Redesigning an antibody Fv against mouse ephrin-A5

The target was the receptor-binding domain of mouse ephrin-A5: ADRYAVYWNSSNPRFQRGDYHIDVCINDYLDVFCPHYEDSVPEDKTERYVLYMVNFDGYSACDHTSKGFKRWECNRPHSPNGPLKFSEKFQLFTPFSLGFEFRPGREYFYISSAIPDNGRRSCLKLKVFVRPTN

The starting antibody Fv, with its heavy chain (HC) and light chain (LC) each numbered sequentially, was: VH: EVQLVQSGAEVKKPGESLKISCKGSGYNFGKLFVGWVRQMPGKGLEWMGDILPVIELIYYSEKFKVQVTISADKSISTAYLQWSSLKASDTAMYYCARDSVKHPFTLEYWGQGTLVTVSS VL: DIVMTQTPLSLSVTPGQPASISCRSSQSLVLSNGSTMLHWYLQKPGQSPQLLIYEASKRAEGVPDRFSGSGSGTDFTLKISRVEAEDVGVYYCMQSFWSPLTFGQGTKVEIK

Co-folded model of the target and the binder:
């Protein structure tokens, strides 16, 4: 199983193009790395986010409010052990319904909202395609 | 016990709208895809599309994408299939079917079907 | 779209005799994890389809062991070792490897 790293911050040029996507296989991982800063950087100069899984309309409009499902919070910009890391396994099956089950050949969508909420001015979004084969 | 219970048979005229329903019970409705399958009289099975209710993530067969709307209301564990303007060619049996927790990407559970008849 | 082709489209079987149904896909149905996304359904007269075999060869719960599935890649077979009256109906293969999900044309099995 492969792991794909996504550094979730506005300075990442992949996000600046507005078409950031990754192609993964079943049972691969997405590792999301939250923004992280030295203690000397004031909190009001840090990026902090809540990340959501959304449908296509939510992705297109960068709007989590009607149909978004909260996945992770990037709320520790000074974490002592480096950036917070959250992982998604693109699995067909979950025995306890704690995560999502993913179908091959389909796209899935993630967006973020800023903490504090500044409207949709800081929209970062990611499209993930789940390949059936390599 | 997993059950999918569909709304009753419909007799309609061309141009009328229609929304049929599929209510799921005995499982976590929001977390599993629920799909719709058409069977025209005397014909085989055609997948129309499905929905993941918790985020309303919808996938359509290209054939049906502009002809129907798939939706869900997770608060009442119900998926919907809707036409804004029925045609005689929409006469068919419509099944809802749910993905499996034990057998990924199978249509393990099926509703009883809703017969839709569209005639002048 | 992945085309699923069943042969024969119709089959008349003497009770107690075996039956065999072929399904061919237009491309491989094997996922990167090794699972084969090919499934078999039976639609008995007047009923909803029911799952018989999943992942090419695995019997669904409650399905009698006279039903077996085999094959990999693009060529698949459903066998009924001894056809009984309750086995009458239309059999479909279906793939869930790639959207849209697609079914074969169906094989009508009758008792003669």
């Amino acid at each position: 199983a492969d792991r794909y790293a996504v550094y979730w911050n506005s300075s990442n040029p992949r996000f600046q193009r507005g078409d950031y996507h990754i192609d993964v296989c079943i049972n691969d991982y997405l590792d999301v790395f939250c923004p992280h800063y030295e203690d000397s950087v004031p909190e009001d100069k840090t990026e902090r986010y809540v990340l959501y899984m959304v449908n296509f309309d939510g992705y297109s409009a960068c709007d989590h409010t009607s149909k978004g499902f909260k996945r992770w919070e990037c709320n520790r910009p000074h974490s002592p052990n480096g950036p917070l890391k959250f992982s998604e396994k693109f699995q067909l099956f979950t025995p306890f319904s704690l995560g999502f089950e993913f179908r091959p050949g389909r796209e899935y969508f993630y967006i973020s909202s800023a903490i504090p909420d500044n409207g949709r001015r800081s929209c970062l979004k990611l499209k993930v395609f789940v390949r059936p084969t390599n | 016990e997993v059950q999918l219970v569909q709304s009753g048979a419909e007799v309609k005229k061309p141009g009328e709208s229609l929304k049929i329903s599929c209510k799921g019970s005995g499982y976590n409705f929001g977390k599993l895809f629920v799909g719709w399958v058409r069977q025209m009289p005397g014909k085989g099975l055609e997948w129309m599309g499905d929905i993941l209710p918790v985020i309303e993530l919808i996938y359509y067969s290209e054939k049906f994408k502009v002809q129907v709307t798939i939706s869900a209301d997770k608060s009442i564990s119900t998926a919907y299939l809707q036409w804004s303007s029925l045609k005689a060619s929409d006469t068919a049996m419509y099944y809802c079917a749910r993905d499996s927790v034990k057998h990924p990407f199978t249509l393990e559970y099926w509703g009883q079907g809703t017969l839709v008849t569209v005639s002048s | 779209d992945i085309v699923m082709t069943q042969t024969p489209l119709s089959l008349s079987v003497t009770p107690g005799q075996p039956a065999s149904i072929s399904c061919r896909s237009s491309q491989s149905l094997v996922l990167s994890n090794g699972s084969t996304m090919l499934h078999w359904y039976l639609q008995k007269p007047g009923q909803s389809p029911q799952l018989l075999i999943y992942e090419a060869s695995k019997r669904a719960e409650g399905v009698p062991d006279r039903f077996s599935g085999s094959g990999s890649g693009t060529d698949f077979t459903l066998k009924i070792s001894r056809v009984e009256a309750e086995d009458v109906g239309v059999y479909y293969c279906m793939q869930s490897f790639w959207s849209p999900l697609t079914f074969g044309q169906g094989t009508k099995v009758e008792i003669k």

All structures and binding outcomes described here were predicted by computer, and none was measured.

The first design carried HC p.Tyr59Trp. The original tyrosine rested against target Arg106 and hydrogen-bonded to the backbone of target Glu107. Predicted engagement of the target persisted essentially unchanged, so the starting design was retained. Tryptophan kept the arginine contact without the hydrogen bond, suggesting that this bond was dispensable or that small shifts elsewhere compensated.

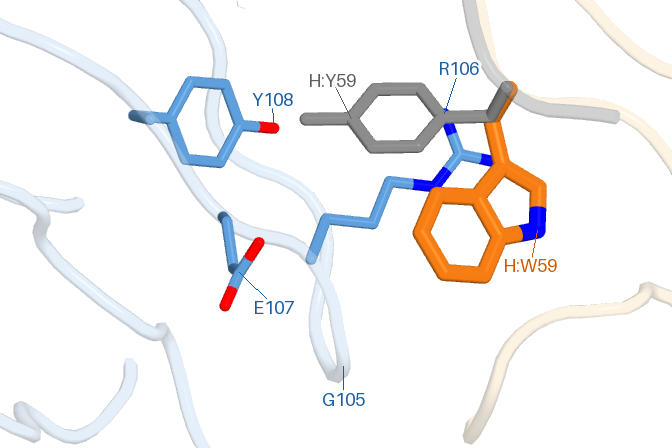
HC p.Tyr59Trp is shown with the old side chain in gray, the new one in orange, and target residues, including Arg106 and Glu107, in blue. Throughout, dashed lines are the polar contacts of just the one model drawn; the description keeps to bonds found in a majority of the models.

LC p.Trp98Thr replaced a large ring that lay against target Gly105, Phe129 and Pro132. Modelled binding was stronger, and this became the best design so far. Threonine only grazed the target, but LC Ser32 and Asn33 gained contacts with target Cys25 and Ile26, respectively. Removing bulk may have let the neighboring loop settle closer.

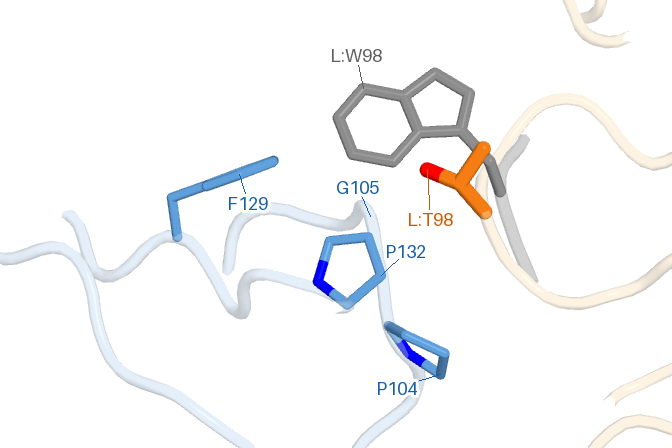
LC p.Trp98Thr is shown with target Pro104, Gly105, Phe129 and Pro132.

LC p.Leu31Tyr changed a leucine nestled against target Pro104 and Pro132. The variant was predicted to lose a great deal of affinity and was discarded. Tyrosine touched target Leu92 and Pro104 but no longer Pro132, while HC Phe33 and Phe105 lost packing along target Arg103, Pro104 and Arg106. The larger ring probably disturbed the fit well beyond its own site.

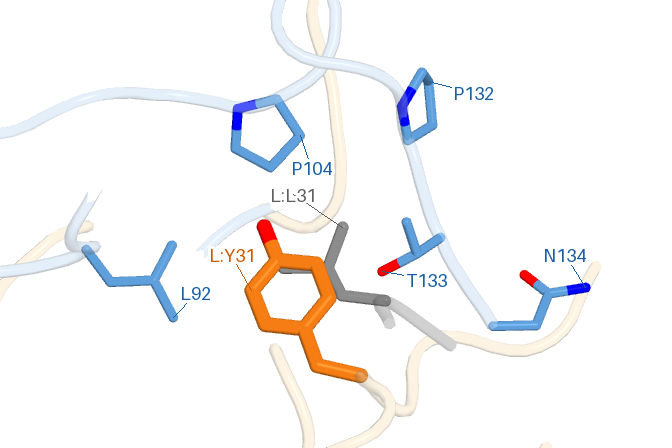
LC p.Leu31Tyr is shown with target Leu92, Pro104 and Pro132.

HC p.Ile55His altered a residue that contacted target Met53, Val54 and Phe69 and hydrogen-bonded through its backbone to target Asn55. This binder was computed to engage far less tightly than the best design so far and was dropped. The model could not place it reliably, leaving its contacts unknown. A polar ring plausibly suited this hydrophobic patch poorly.

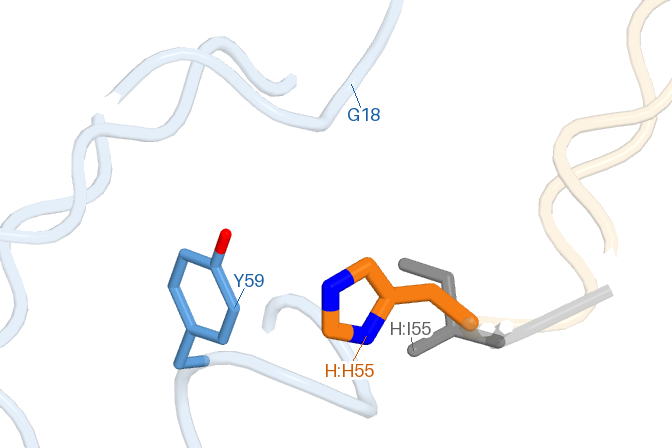
HC p.Ile55His is shown with the old binder laid onto the new pose, alongside target Gly18 and Tyr59.

HC p.Phe105Asn exchanged a ring in the third HC binding loop that touched target Arg103, Pro104 and Arg106. Predicted engagement intensified slightly, and the replacement was carried forward with LC Thr98. Asparagine lay against target Arg103 and hydrogen-bonded to it, while HC Asp50 regained a salt bridge to the same arginine. A smaller side chain may have eased crowding there.

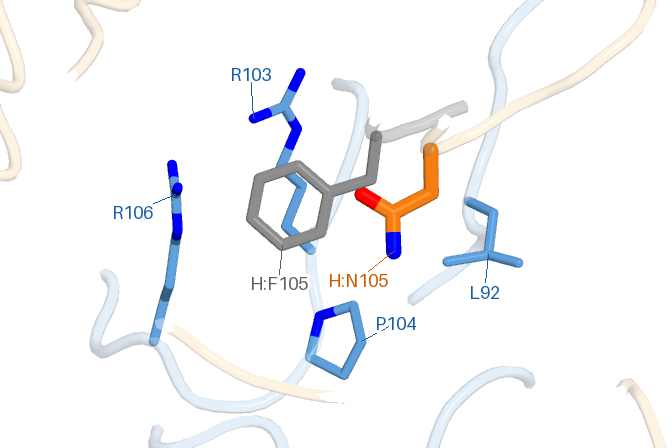
HC p.Phe105Asn is shown with target Arg103, Pro104 and Arg106.

LC p.Ser99Leu replaced a serine that only brushed target Pro104, Gly105 and Arg106. Computed binding was about the same, so serine stayed. Leucine made fuller contact with target Arg106, but the salt bridge from HC Asp50 to target Arg103 disappeared. Gains and losses may have balanced.

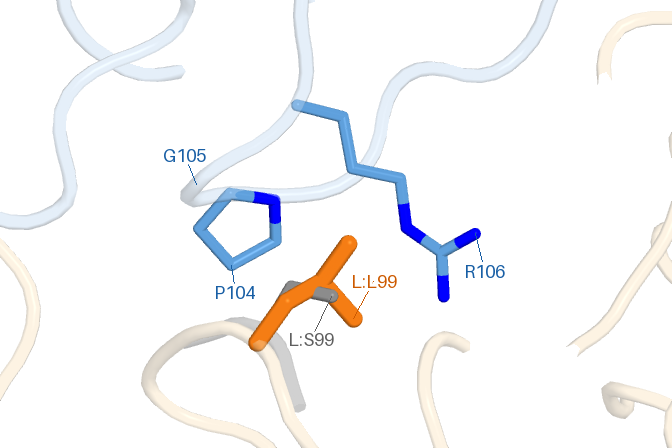
LC p.Ser99Leu is shown with target Pro104, Gly105 and Arg106.

HC p.Glu56Asp shortened an acidic residue that formed a salt bridge with target Lys67 and a backbone hydrogen bond with target Asn55. The variant roughly kept its predicted affinity and was not adopted. Aspartate preserved both interactions, probably because the flexible lysine could reach either acid and the backbone bond did not depend on side-chain length.

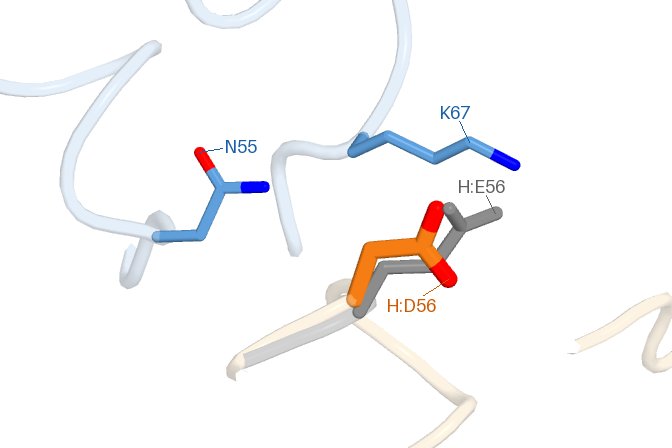
HC p.Glu56Asp is shown with target Asn55 and Lys67.

HC p.Asn105Val changed the recently introduced asparagine, which touched and hydrogen-bonded to target Arg103. This binder was expected to engage about as tightly as the best design so far, and asparagine remained. Valine leaned on the arginine without a hydrogen bond. The earlier small gain therefore seemed to owe more to removing phenylalanine than to adding a polar group.

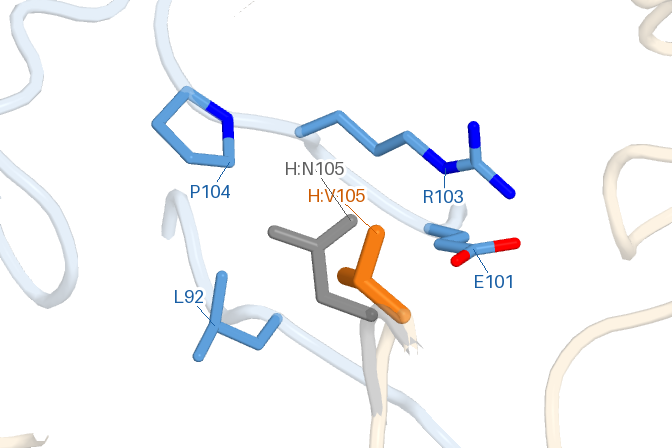
HC p.Asn105Val is shown with target Glu101, Arg103 and Pro104.

LC p.Val30Ser altered a valine in marginal contact with target Thr133. Modelled engagement held roughly steady, and the replacement was left behind. Serine merely skimmed target Pro132 and Thr133, so this position probably lay too far out for either side chain to matter much.

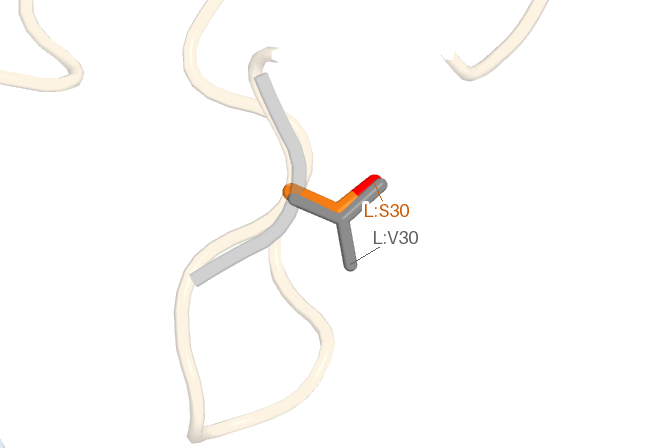
LC p.Val30Ser is shown with no target residue close enough to be drawn.

HC p.Lys31Tyr replaced a lysine that lay along target Phe69 and hydrogen-bonded to the backbone of target Leu98. Predicted binding was much the same, and lysine was kept. Tyrosine maintained the phenylalanine contact but lost the bond. Its ring could apparently stand in for the hydrocarbon stem of lysine, with no clear need for a charge here.

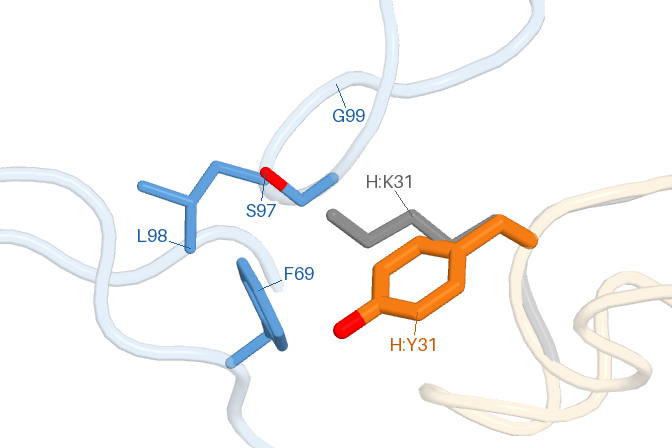
HC p.Lys31Tyr is shown with target Phe69, Ser97, Leu98 and Gly99.

HC p.Pro104Gly removed a ring that sat against target Leu92 and Phe93. The variant approximately kept its computed affinity and was not taken forward. Glycine scarcely reached either residue, but LC Leu31 and Met37 picked up contacts with target Leu92, which may have made up for the missing proline.

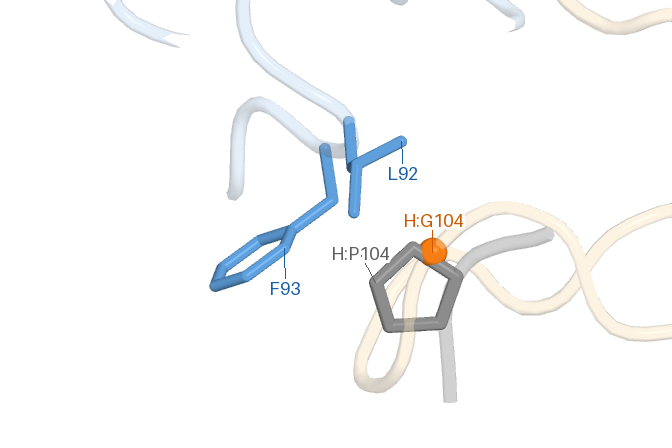
HC p.Pro104Gly is shown with target Leu92 and Phe93.

HC p.Phe33Glu changed a residue whose ring rested on target Arg103 and whose backbone hydrogen-bonded to target Glu101. This binder was predicted to engage slightly less tightly than the best design so far and was set aside. Glutamate formed a salt bridge with the arginine, but HC Asp50 lost its own, and the backbone bond vanished. Another acid may have added little around an arginine already served by two, while being costly to withdraw from water.

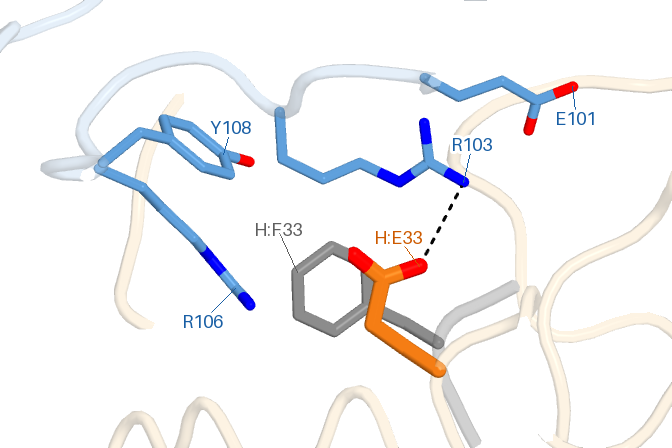
HC p.Phe33Glu is shown with target Glu101, Arg103 and Arg106.

HC p.Asp99Lys reversed the charge of an aspartate that formed a salt bridge with target Arg103 but also sat against the like-charged target Glu101. Predicted engagement waned, so aspartate stayed. Lysine touched target Glu101 and hydrogen-bonded to the backbone of target Leu92. However, the salt bridge was gone and HC Asn105 lost its hold on target Arg103, which probably outweighed any relief of repulsion.

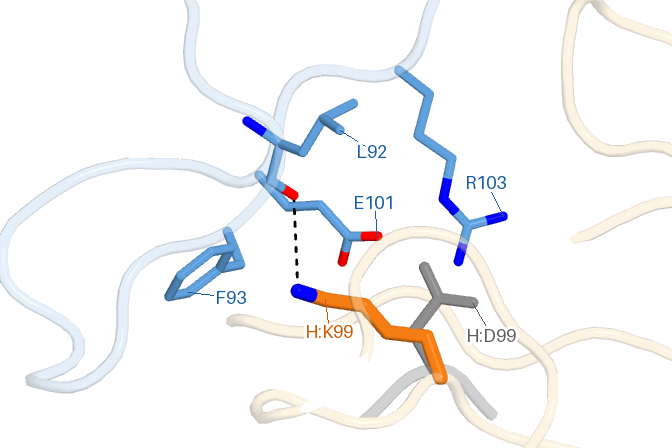
HC p.Asp99Lys is shown with target Leu92, Glu101 and Arg103.

HC p.Leu32Lys replaced a leucine in contact with target Glu101. Modelled binding was stronger, and this became the best design so far, retaining LC Thr98 and HC Asn105. Lysine preserved the contact and added a salt bridge to the glutamate. The likely benefit was a complementary charge where leucine had offered only a nonpolar surface.

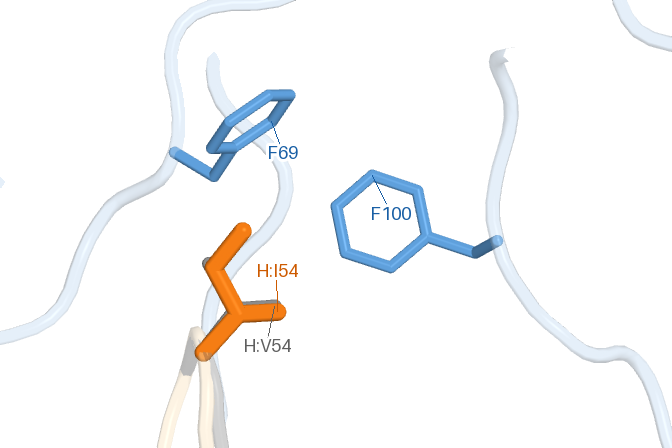
HC p.Val54Ile is shown with target Phe69 and Phe100.



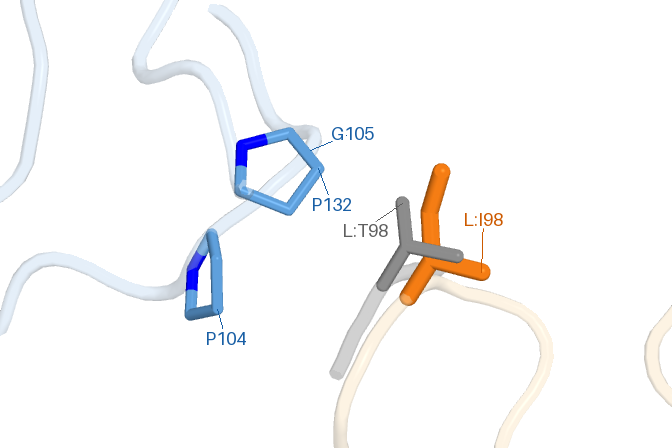
LC p.Thr98Ile is shown with target Pro104, Gly105 and Pro132.



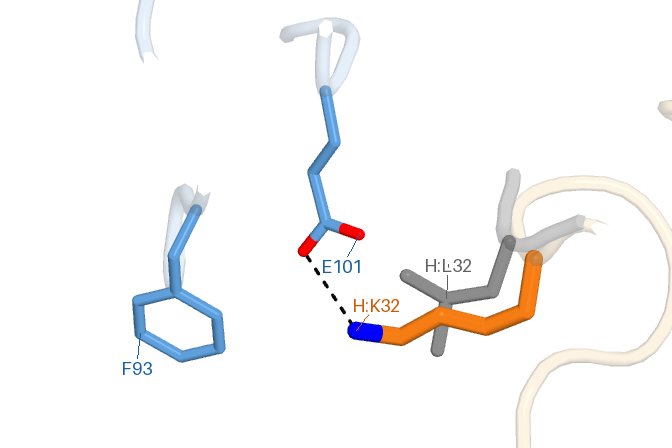
HC p.Leu32Lys is shown with target Phe93 and Glu101.

Two other designs had come just before that lysine replacement, both built on the binder that still had HC Leu32. In the first, HC p.Val54Ile enlarged a valine that touched target Phe69 and Phe100. Computed binding was about the same, and valine was retained. Isoleucine met the same two rings, suggesting room for an extra carbon but little reward for it.

In the second, LC p.Thr98Ile replaced the threonine that lightly brushed target Pro104, Gly105 and Pro132. The variant lost predicted affinity and was dropped. Isoleucine pressed more closely on target Gly105, and the contacts alone did not explain the loss. Since tryptophan had also fared worse than threonine, the position seemed to prefer a small, polar side chain.

With HC Lys32 in place, HC p.Ile55Tyr changed the isoleucine lying against target Met53, Val54 and Phe69. Computed engagement weakened, and isoleucine was kept. Tyrosine preserved those contacts and reached target Phe100, but HC Leu52 lost its contact with that residue and HC Lys31 lost its own with target Phe69. Together with the histidine result, this suggested that rings fitted the patch less well than a branched aliphatic chain.

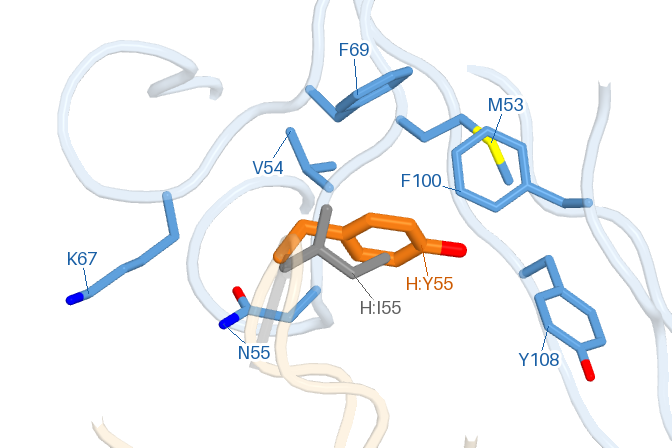
HC p.Ile55Tyr is shown with target Met53, Val54, Phe69 and Phe100.

HC p.Lys32Arg exchanged the lysine that touched target Glu101 and paired with its charge. Predicted binding was about the same, so lysine remained. Arginine kept the salt bridge with less packing, supporting the inference that positive charge mattered more here than exact shape.

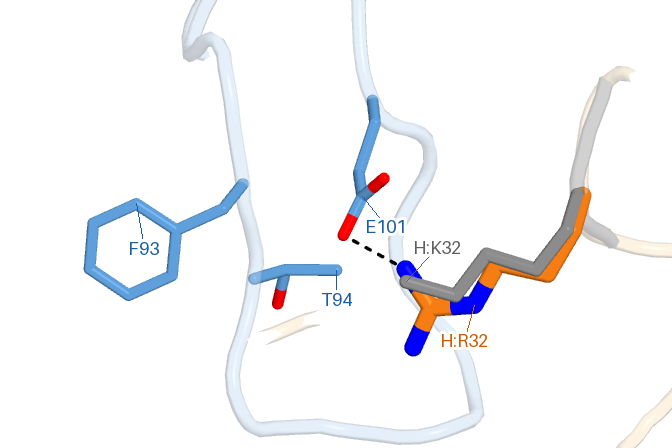
HC p.Lys32Arg is shown with target Phe93, Thr94 and Glu101.

LC p.Asn33Ile replaced an asparagine resting against target Ile26. The variant roughly kept its modelled affinity and was not adopted. Isoleucine touched both target Ile26 and Asn27, while HC Lys31 and Lys32 each lost some packing. The added contact was apparently too minor to shift the balance.

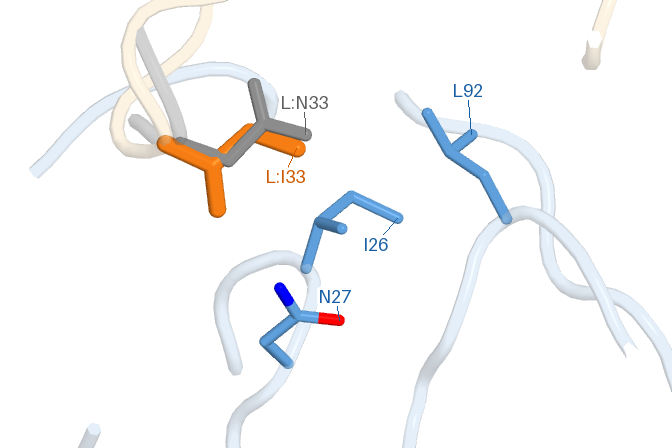
LC p.Asn33Ile is shown with target Ile26, Asn27 and Leu92.

The best design overall combined LC p.Trp98Thr, HC p.Phe105Asn and HC p.Leu32Lys, and was predicted to bind far more strongly than the start, with a confidently modelled interface. Its sequence was: VH: EVQLVQSGAEVKKPGESLKISCKGSGYNFGKKFVGWVRQMPGKGLEWMGDILPVIELIYYSEKFKVQVTISADKSISTAYLQWSSLKASDTAMYYCARDSVKHPNTLEYWGQGTLVTVSS VL: DIVMTQTPLSLSVTPGQPASISCRSSQSLVLSNGSTMLHWYLQKPGQSPQLLIYEASKRAEGVPDRFSGSGSGTDFTLKISRVEAEDVGVYYCMQSFTSPLTFGQGTKVEIK

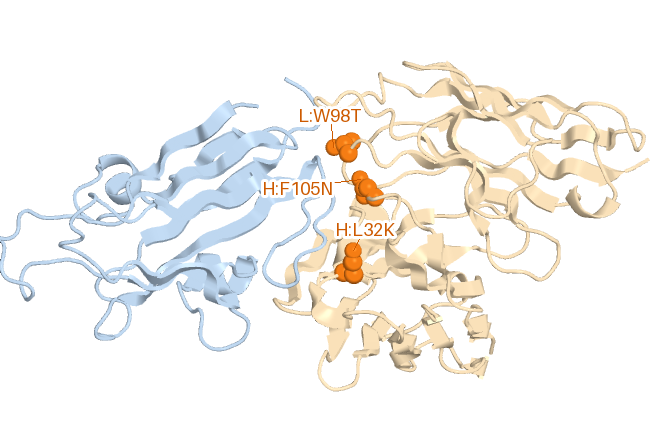
The whole final complex is shown with the target in pale blue, the binder in pale orange, and the side chains that differ from the start as orange spheres.

The predictions favored aliphatic side chains on two hydrophobic patches of the target. HC Ile55 suited the surface formed by target Met53, Val54 and Phe69, with either valine or isoleucine beside it at HC position 54, and LC Leu31 suited target Pro104 and Pro132. They also favored matched charges: lysine or arginine at HC position 32 for target Glu101, and aspartate at HC position 99 for target Arg103. Either acid served at HC position 56, opposite target Lys67.

Less bulk was preferred at LC position 98, where threonine did best, and slightly at HC position 105, where asparagine and valine were comparable. The changes to avoid, by these predictions, were aromatic rings at HC position 55 or LC position 31, larger hydrophobic residues at LC position 98, a positive charge at HC position 99 and, more mildly, an acid in place of HC Phe33.